Antibody variants against a large polyvalent protein associated domain-containing protein

A glutamate on a strand of the target, hydrogen-bonded through backbone atoms to the antibody's CDR-H3 loop, is the landmark of this site. The target is a bacterial large polyvalent protein associated domain-containing protein, possibly just one domain of it, and the binder is an antibody Fv. Every structure and every verdict on binding here is computed, not measured.

Target sequence: MLKLEIKMDEKKIAADQKYQVESIYQAVEQAFSRYGLNKAQQPDGTLCFTGNGNPKDYGAFGCIITSLREKVWFMEYVTKWVWYNSDDGENEEDFAVEDVLYHYTKRLSVA

Starting design: VH: QITLKESGPTLVKPTQTLTLTCTVSGFSLNNANIHWIRQPPGKALEWLGVIFHDGDTDYNAAFMSRLTITKDNSKNQVVLTMNNMDPVDTATYYCARSWFVFGALVYWGQGTLVTVSS VL: DIQMTQSPSSLSASVGDRVTITCKASQDVDNDLAWYQQKPGKAPKLLIYDTSTRHTGVPDRFSGSGYGTDFTFTISSLQPEDIATYFCQQNESLPWTFGQGTKLEIK

Computed backbone of the complex, before any changes:
Amino acid sequence: MLKLEIKMDEKKIAADQKYQVESIYQAVEQAFSRYGLNKAQQPDGTLCFTGNGNPKDYGAFGCIITSLREKVWFMEYVTKWVWYNSDDGENEEDFAVEDVLYHYTKRLSVA
Amino acid sequence: QITLKESGPTLVKPTQTLTLTCTVSGFSLNNANIHWIRQPPGKALEWLGVIFHDGDTDYNAAFMSRLTITKDNSKNQVVLTMNNMDPVDTATYYCARSWFVFGALVYWGQGTLVTVSS
Amino acid sequence: DIQMTQSPSSLSASVGDRVTITCKASQDVDNDLAWYQQKPGKAPKLLIYDTSTRHTGVPDRFSGSGYGTDFTFTISSLQPEDIATYFCQQNESLPWTFGQGTKLEIK
């Protein structure tokens, strides 16, 4: 299973008034739209994008991460950015898990 | 559980071709980049090359004239082929998986010692 | 290719000592620097990546710092099980290259 979790700081976006919260999430979703990845949203607002078993999914996630890293609006407001990779894992302990936010910023992703 | 295991001959003669197989479990080769690294006895690790998730490859220029890395995703196998072996190629050979975002080598095989001798 | 030079090449210390190993890159590698532990007859084990981030399950006594070309690896209080050879590795550019290693022995 391939999965990427993203959460934005909705309170900071609203407070700063540079962008609309909905516009930020639409821009995130647009980065994924051409790749046919499954989208779900958790009750806490976290966006989850999962692979479809397509051989190109792994490279697609790589391209999306590289693209989002270059967006100032994304890096300014992202609070959770976590990558998961395992074919036969049923528990988080069975996954290769990478905190992408921590990798680039040394700030830990929120729970 | 993520595992990698190298297999192949432990002794080859000079000028022969070495073929090593890395058998993986717990992940799909479509979702991983697999590296080959070697370590001559008592010496530093040497990076040989990588086969990417999509089958593309990159080789250390020092070895690229005689090195080929291939894979069979359905068999969970990555194959190293190294032509024209020489006694200086005596080393323990490892396959390893890097992380997706980071270049660190997180999952290693146990390694296999290959001796090149007459 | 980026050359990685470690010092010292070998080190002898007592249990409880603070141990410091340095690694210099011939070119700027930003923070793309990892540290590995290798015990005799075993594969390397990742300890630290991105200069200072401990891999899952790595004890707090292991730490890393640096940026660019000068990097430091520290064991704050040496334990008997820390007998090993330690390697740095740059992953900024291919070919990935490793330091020559530092053999750590306990007195």

H: and L: mark the binder's heavy and light chains, and residues without a prefix belong to the target. Numbering runs sequentially along each chain, not by an antibody scheme. At the start, CDR-H3 lies along the glutamate, E98, while CDR-H1 and CDR-H2 meet Y58 and CDR-L2 faces H103 and K106. Each trial mutates the template, the best design so far, and is compared with it.

1. Quick check on L:D50→P in CDR-L2: gain, loss, or wash? Result: A predicted loss. The aspartate hydrogen-bonds to H103 and forms a salt bridge with K106. Proline's side chain can do neither and also constrains the backbone, which may explain the drop, though the variant cannot be placed reliably on the target.

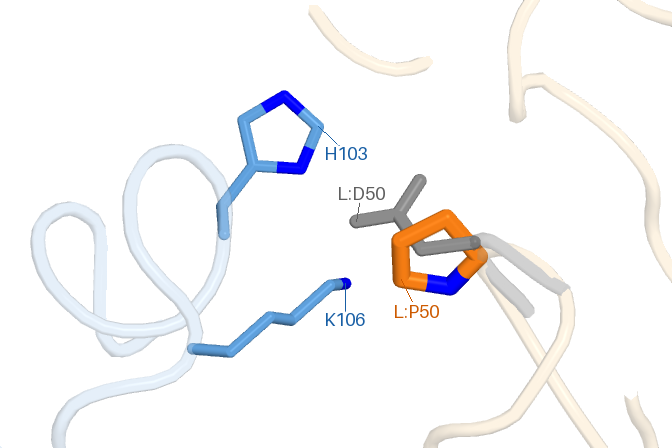
L:D50→P is overlaid on the template's pose near H103 and K106, with the old side chain gray, the new one orange and target residues blue. Here and below, any dashes link polar atoms that lie close in one sampled model; the discussion ignores those that don't recur across predictions.

2. What is the call on H:D58→S in CDR-H2: keep, cut, or indifferent? Result: Indifferent; predicted binding is flat. Neither residue makes lasting contact with the target, so the charge here seems to matter little. The template stays as it is.

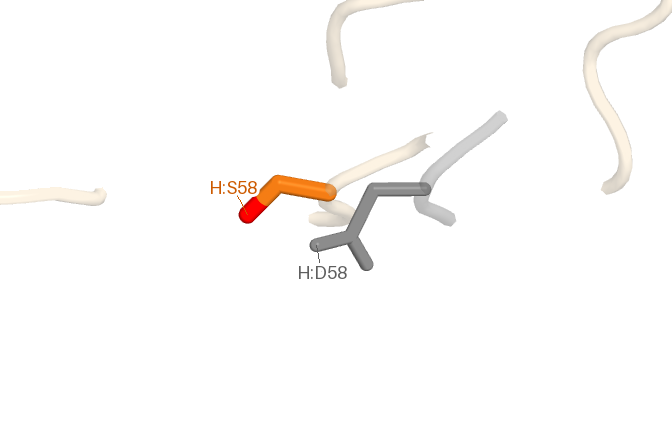
H:D58→S is shown with no target residue near enough to draw.

3. How does H:G26→A in CDR-H1 compare with the template? Result: It probably matches it in predicted binding. Glycine grazes D87, and alanine brushes S86, D87 and D88. Such glancing contact apparently adds little, and the mutation is not carried forward.

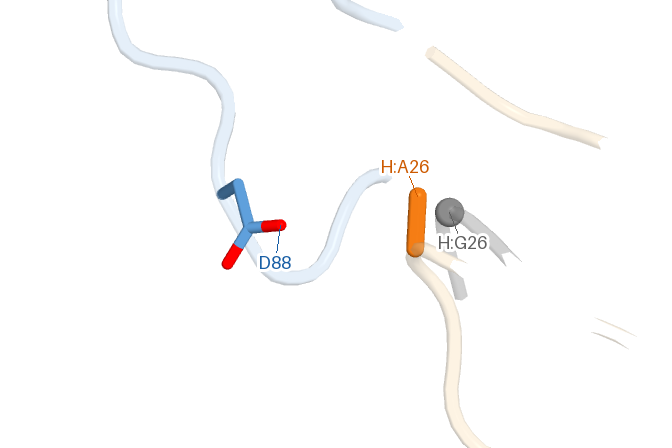
H:G26→A appears beside D88.

4. Is H:F27→H in CDR-H1 a gain, a loss, or a wash? Result: A computed loss. Phenylalanine only skims D87, and the variant with the smaller, more polar ring has no dependable pose. So faint a contact does not explain the drop.

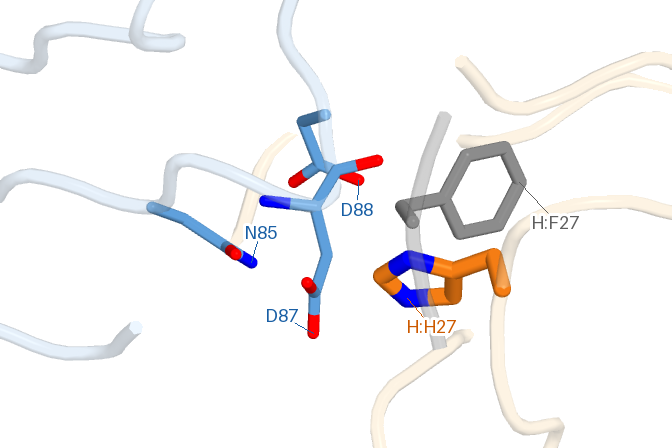
H:F27→H is drawn with N85, D87 and D88.

5. Keep, cut, or indifferent on H:N31→F in CDR-H1? Result: Cut; modelled binding worsens. Asparagine rests against the target's L2 and Y58 and makes a backbone hydrogen bond with N85. A bulky ring may not fit this spot, although the variant's placement is too uncertain to show a clash.

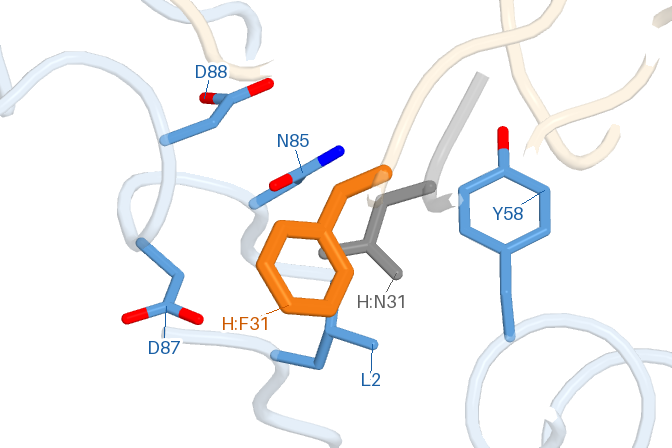
H:N31→F is shown among target residues L2, Y58, N85, D87 and D88.

6. How does H:N30→P in CDR-H1 fare against the template? Result: It is predicted to underperform. Asparagine lies against P55, and no trustworthy pose emerges with proline. Proline restricts backbone angles and lacks an amide hydrogen, so it may distort the loop carrying H:N31.

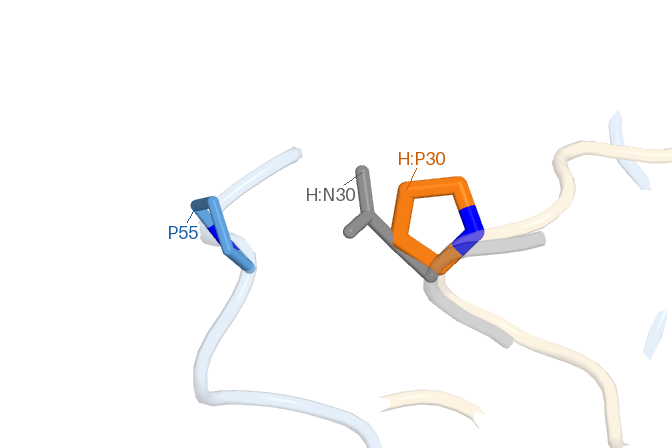
H:N30→P appears next to P55.

7. Quick check on L:S52→D in CDR-L2: gain, loss, or wash? Result: A predicted gain. Serine has no stable contact, whereas aspartate hydrogen-bonds to Y102 and forms a salt bridge with K106. L:D50 also gains a backbone hydrogen bond with K106. A carboxylate plausibly suits the neighboring hydroxyl and positive charge, and the mutation joins the template.

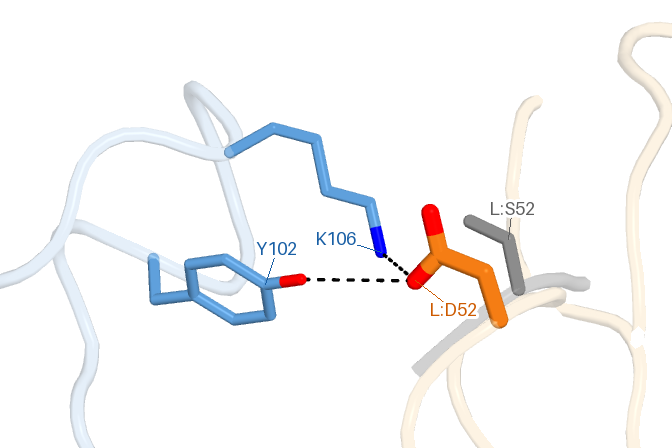
L:S52→D is drawn with Y102 and K106.

8. What is the call on H:H53→M in CDR-H2 with H:W99→R in CDR-H3? Result: Cut; predicted binding worsens sharply. In the template, histidine sits against Y58 and tryptophan covers A96 and E98. The variant trades these rings for flexible chains and has no reliable pose. Lost packing is a reasonable guess, but neither mutation can be blamed alone.

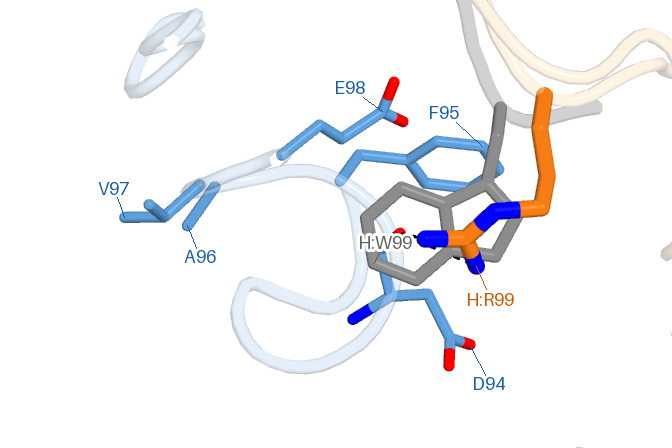
H:W99→R is shown along target residues D94 through E98.

9. How does L:T53→I in CDR-L2 compare with the template? Result: It probably outperforms it in modelled binding. Threonine hardly reaches Y102, while isoleucine settles against it. The larger nonpolar side chain likely covers the tyrosine ring better, and it is carried forward.

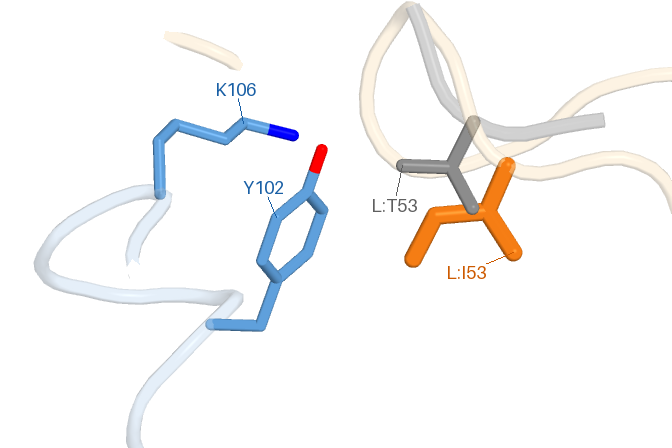
L:T53→I appears with Y102 and K106.

10. Gain, loss, or wash for H:W99→N with H:F102→R, both in CDR-H3? Result: A predicted loss. Asparagine gives up tryptophan's contact with A96 but keeps E98, and it touches F95 and hydrogen-bonds to its backbone. Arginine retains phenylalanine's contacts with E98 and adds a salt bridge there, but leaves H103. Elsewhere, H:V106 meets F95, while L:D50 loses its packing against H103 and its salt bridge with K106. The new contacts apparently do not repay those lost, though each mutation's share is unknown.

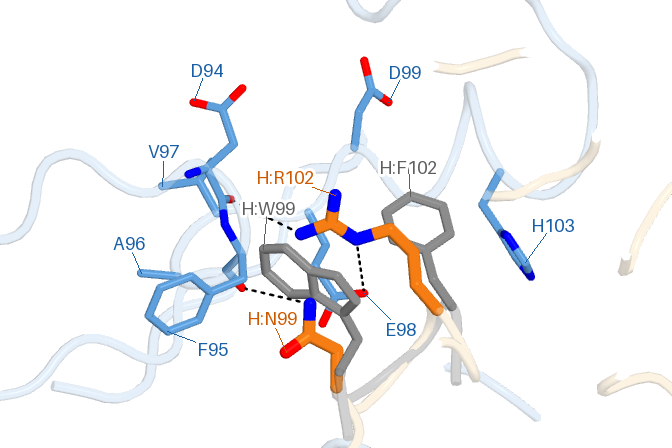
H:W99→N and H:F102→R are drawn with D94 through D99 and H103.

11. Keep, cut, or indifferent on H:G26→A in CDR-H1 with H:F100→L in CDR-H3? Result: Cut; computed binding worsens. Phenylalanine fills a pocket lined by Y58, F61, G62, I65 and W83. Leucine keeps the backbone hydrogen bond with E98 but no longer reaches F61 or I65, and alanine loses glycine's faint touch on D87 and D88. New contacts from H:N30, H:V101 and H:Y107 do not compensate. Since H:G26→A alone is neutral on the starting design, an underfilled pocket is the likelier cause.

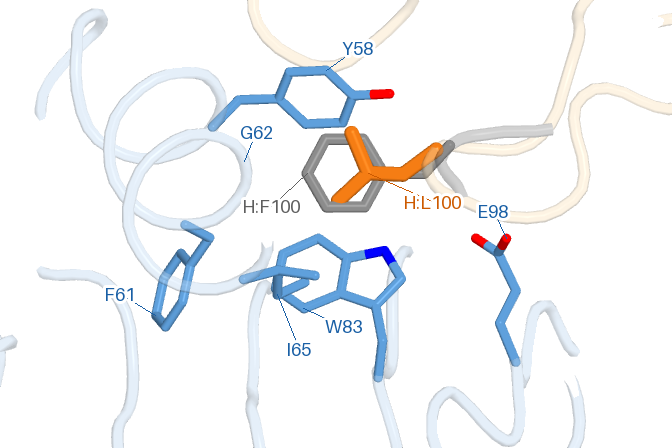
H:F100→L is shown among Y58, F61, G62, I65, W83 and E98.

12. How does H:F102→T in CDR-H3 measure up to the template? Result: It is predicted to outperform it. Threonine preserves the backbone hydrogen bond with E98 and the contact with H103, and replaces ring packing against E98 with a further hydrogen bond. H:V101 gains packing against W83 and E98, although L:D50 loses its salt bridge with K106. A small hydroxyl side chain seems to suit the glutamate and may let the loop sit closer. The template takes this mutation.

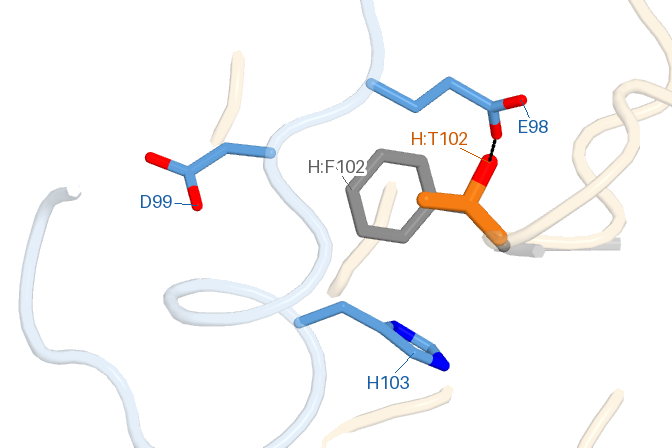
H:F102→T appears beside E98, D99 and H103.

13. Quick check on H:F27→R in CDR-H1 with L:N31→S in CDR-L1: gain, loss, or wash? Result: A modelled gain. Phenylalanine at this stage leans on D87. Arginine contacts D87, N91 and E92 and hydrogen-bonds to the backbone of S86, G89 and N91, while H:R97 and H:W99 gain bonds to the backbone of D87 and D88, respectively. Serine only grazes K106, where asparagine makes fuller contact. A long, positive hydrogen-bond donor plausibly suits this acidic stretch, but the mutations are not tested apart. Both enter the template.

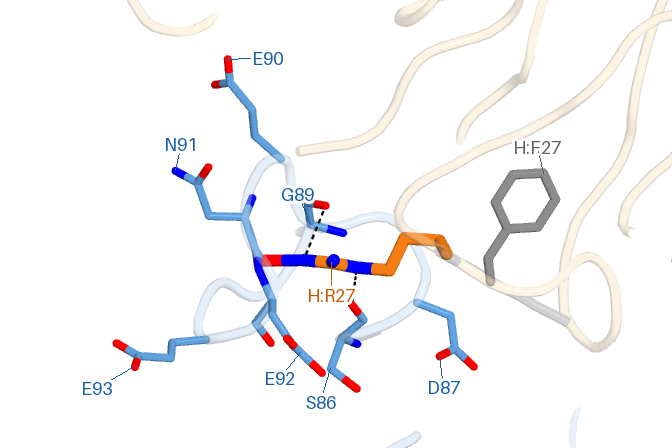
H:F27→R is drawn with S86, D87 and G89 through E93.

14. What is the call on H:W99→N in CDR-H3 with L:D52→S in CDR-L2? Result: Cut; expected binding is far worse. Tryptophan lies against D88, A96 and E98 and bonds to the D88 backbone, while aspartate engages Y102 and K106. With both replaced, the binder's position is uncertain. Undoing trial 7 probably contributes, as may losing the broad ring, but their effects cannot be separated.

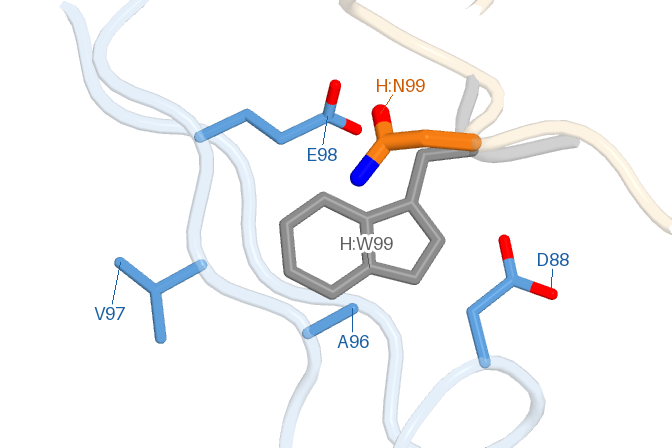
H:W99→N is overlaid on the template's pose near D88, A96, V97 and E98.

15. How does H:V101→K in CDR-H3 compare with the template? Result: It is predicted to underperform by a wide margin. Valine nestles among W83, E98, V100 and H103. Lysine keeps the backbone hydrogen bond with E98 but lies against I65 instead. H:W99 loses its bond to the D88 backbone and H:T102 its side-chain bond to E98, while H:N31 gains a bond with N85 and H:F100 touches I65. A long, charged chain seems ill suited to this compact niche.

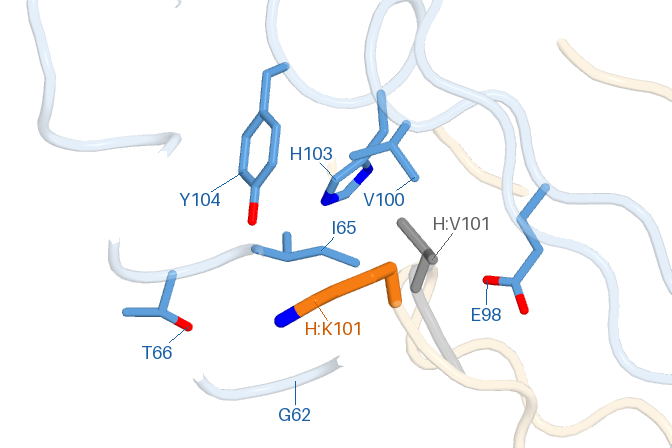
H:V101→K is shown with target residues including I65, E98, V100 and H103.

16. Is H:F100→W with H:V101→H, both in CDR-H3, a gain, a loss, or a wash? Result: A large predicted loss. Tryptophan retains Y58 and G62 but loses F61, W83 and the backbone bond with E98. Histidine leaves V100, contacts I65, W83 and E98, and has backbone bonds with E98 and H103. Farther off, H:I2 loses contact with D88, H:R97 loses its bond to D87, and H:R27 swaps a bond from N91 to D87. Together, the larger side chains may crowd the site and shift the binder.

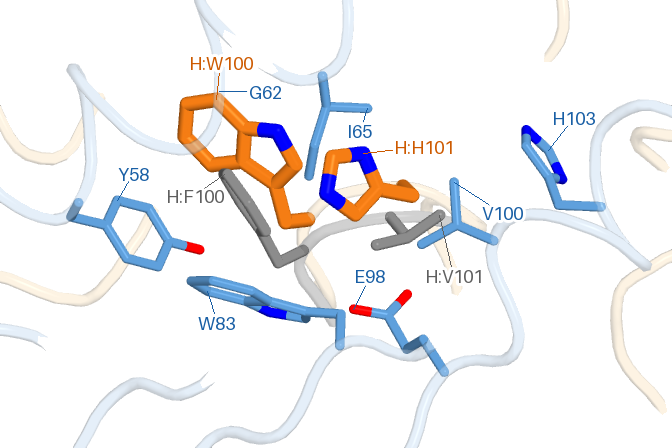
H:F100→W and H:V101→H appear among Y58, G62, I65, W83, E98, V100 and H103.

17. Keep, cut, or indifferent on L:D50→Y in CDR-L2? Result: Cut; predicted binding worsens. Aspartate touches and hydrogen-bonds to H103 and has a backbone bond with K106. Tyrosine spreads across Y102, H103 and K106 and bonds to the H103 backbone instead, while L:D52 loses its packing against Y102. Taken with trial 1, this suggests that aspartate's compact polar fit matters more than added surface.

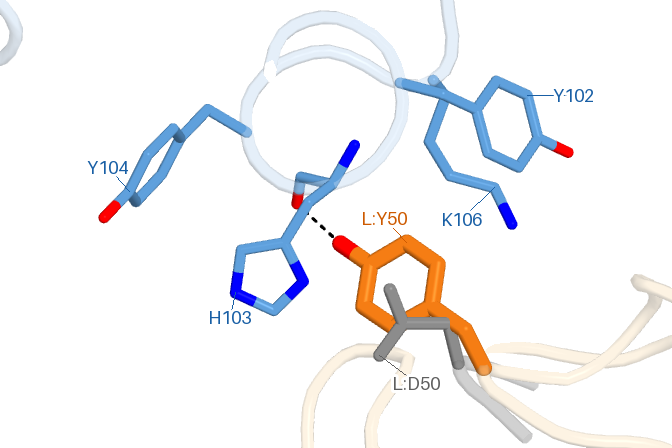
L:D50→Y is drawn with Y102, H103, Y104 and K106.

The best design overall comes from trial 13 and carries H:F27→R, H:F102→T, L:N31→S, L:S52→D and L:T53→I. Its predicted binding is far better than the starting design's, and its interface is modelled with confidence.

Final design: VH: QITLKESGPTLVKPTQTLTLTCTVSGRSLNNANIHWIRQPPGKALEWLGVIFHDGDTDYNAAFMSRLTITKDNSKNQVVLTMNNMDPVDTATYYCARSWFVTGALVYWGQGTLVTVSS VL: DIQMTQSPSSLSASVGDRVTITCKASQDVDSDLAWYQQKPGKAPKLLIYDTDIRHTGVPDRFSGSGYGTDFTFTISSLQPEDIATYFCQQNESLPWTFGQGTKLEIK

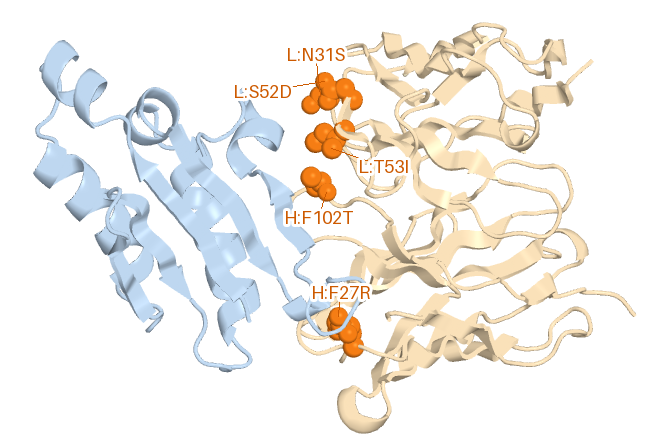
The final complex shows the target in pale blue and the binder in pale orange, with side chains that differ from the start as orange spheres.

What does this target want from a binder? The predictions favor a CDR-H3 whose backbone bonds to E98 and whose side chains are closely sized: phenylalanine at H:100 for the pocket around Y58, F61 and W83, compact nonpolar valine at H:101, and small, hydrogen-bonding threonine at H:102. They also favor retaining H:W99 and H:H53, though these are changed only alongside other mutations.

On one flank, the predictions favor aspartates at L:50 and L:52 facing Y102, H103 and K106, with nonpolar isoleucine at L:53 against Y102. On the other, they favor asparagine at H:31 and arginine at H:27 along the acidic stretch from S86 to E92, with the caveat that the arginine is tested only together with L:N31→S.

They disfavor proline at H:30 or L:50, bulky rings at H:31 or L:50, histidine at H:27, and especially lysine at H:101 or enlarging H:100 and H:101 together. Added positive charge is no general answer to this acidic site: the favored designs add polar contacts while keeping the central packing largely intact.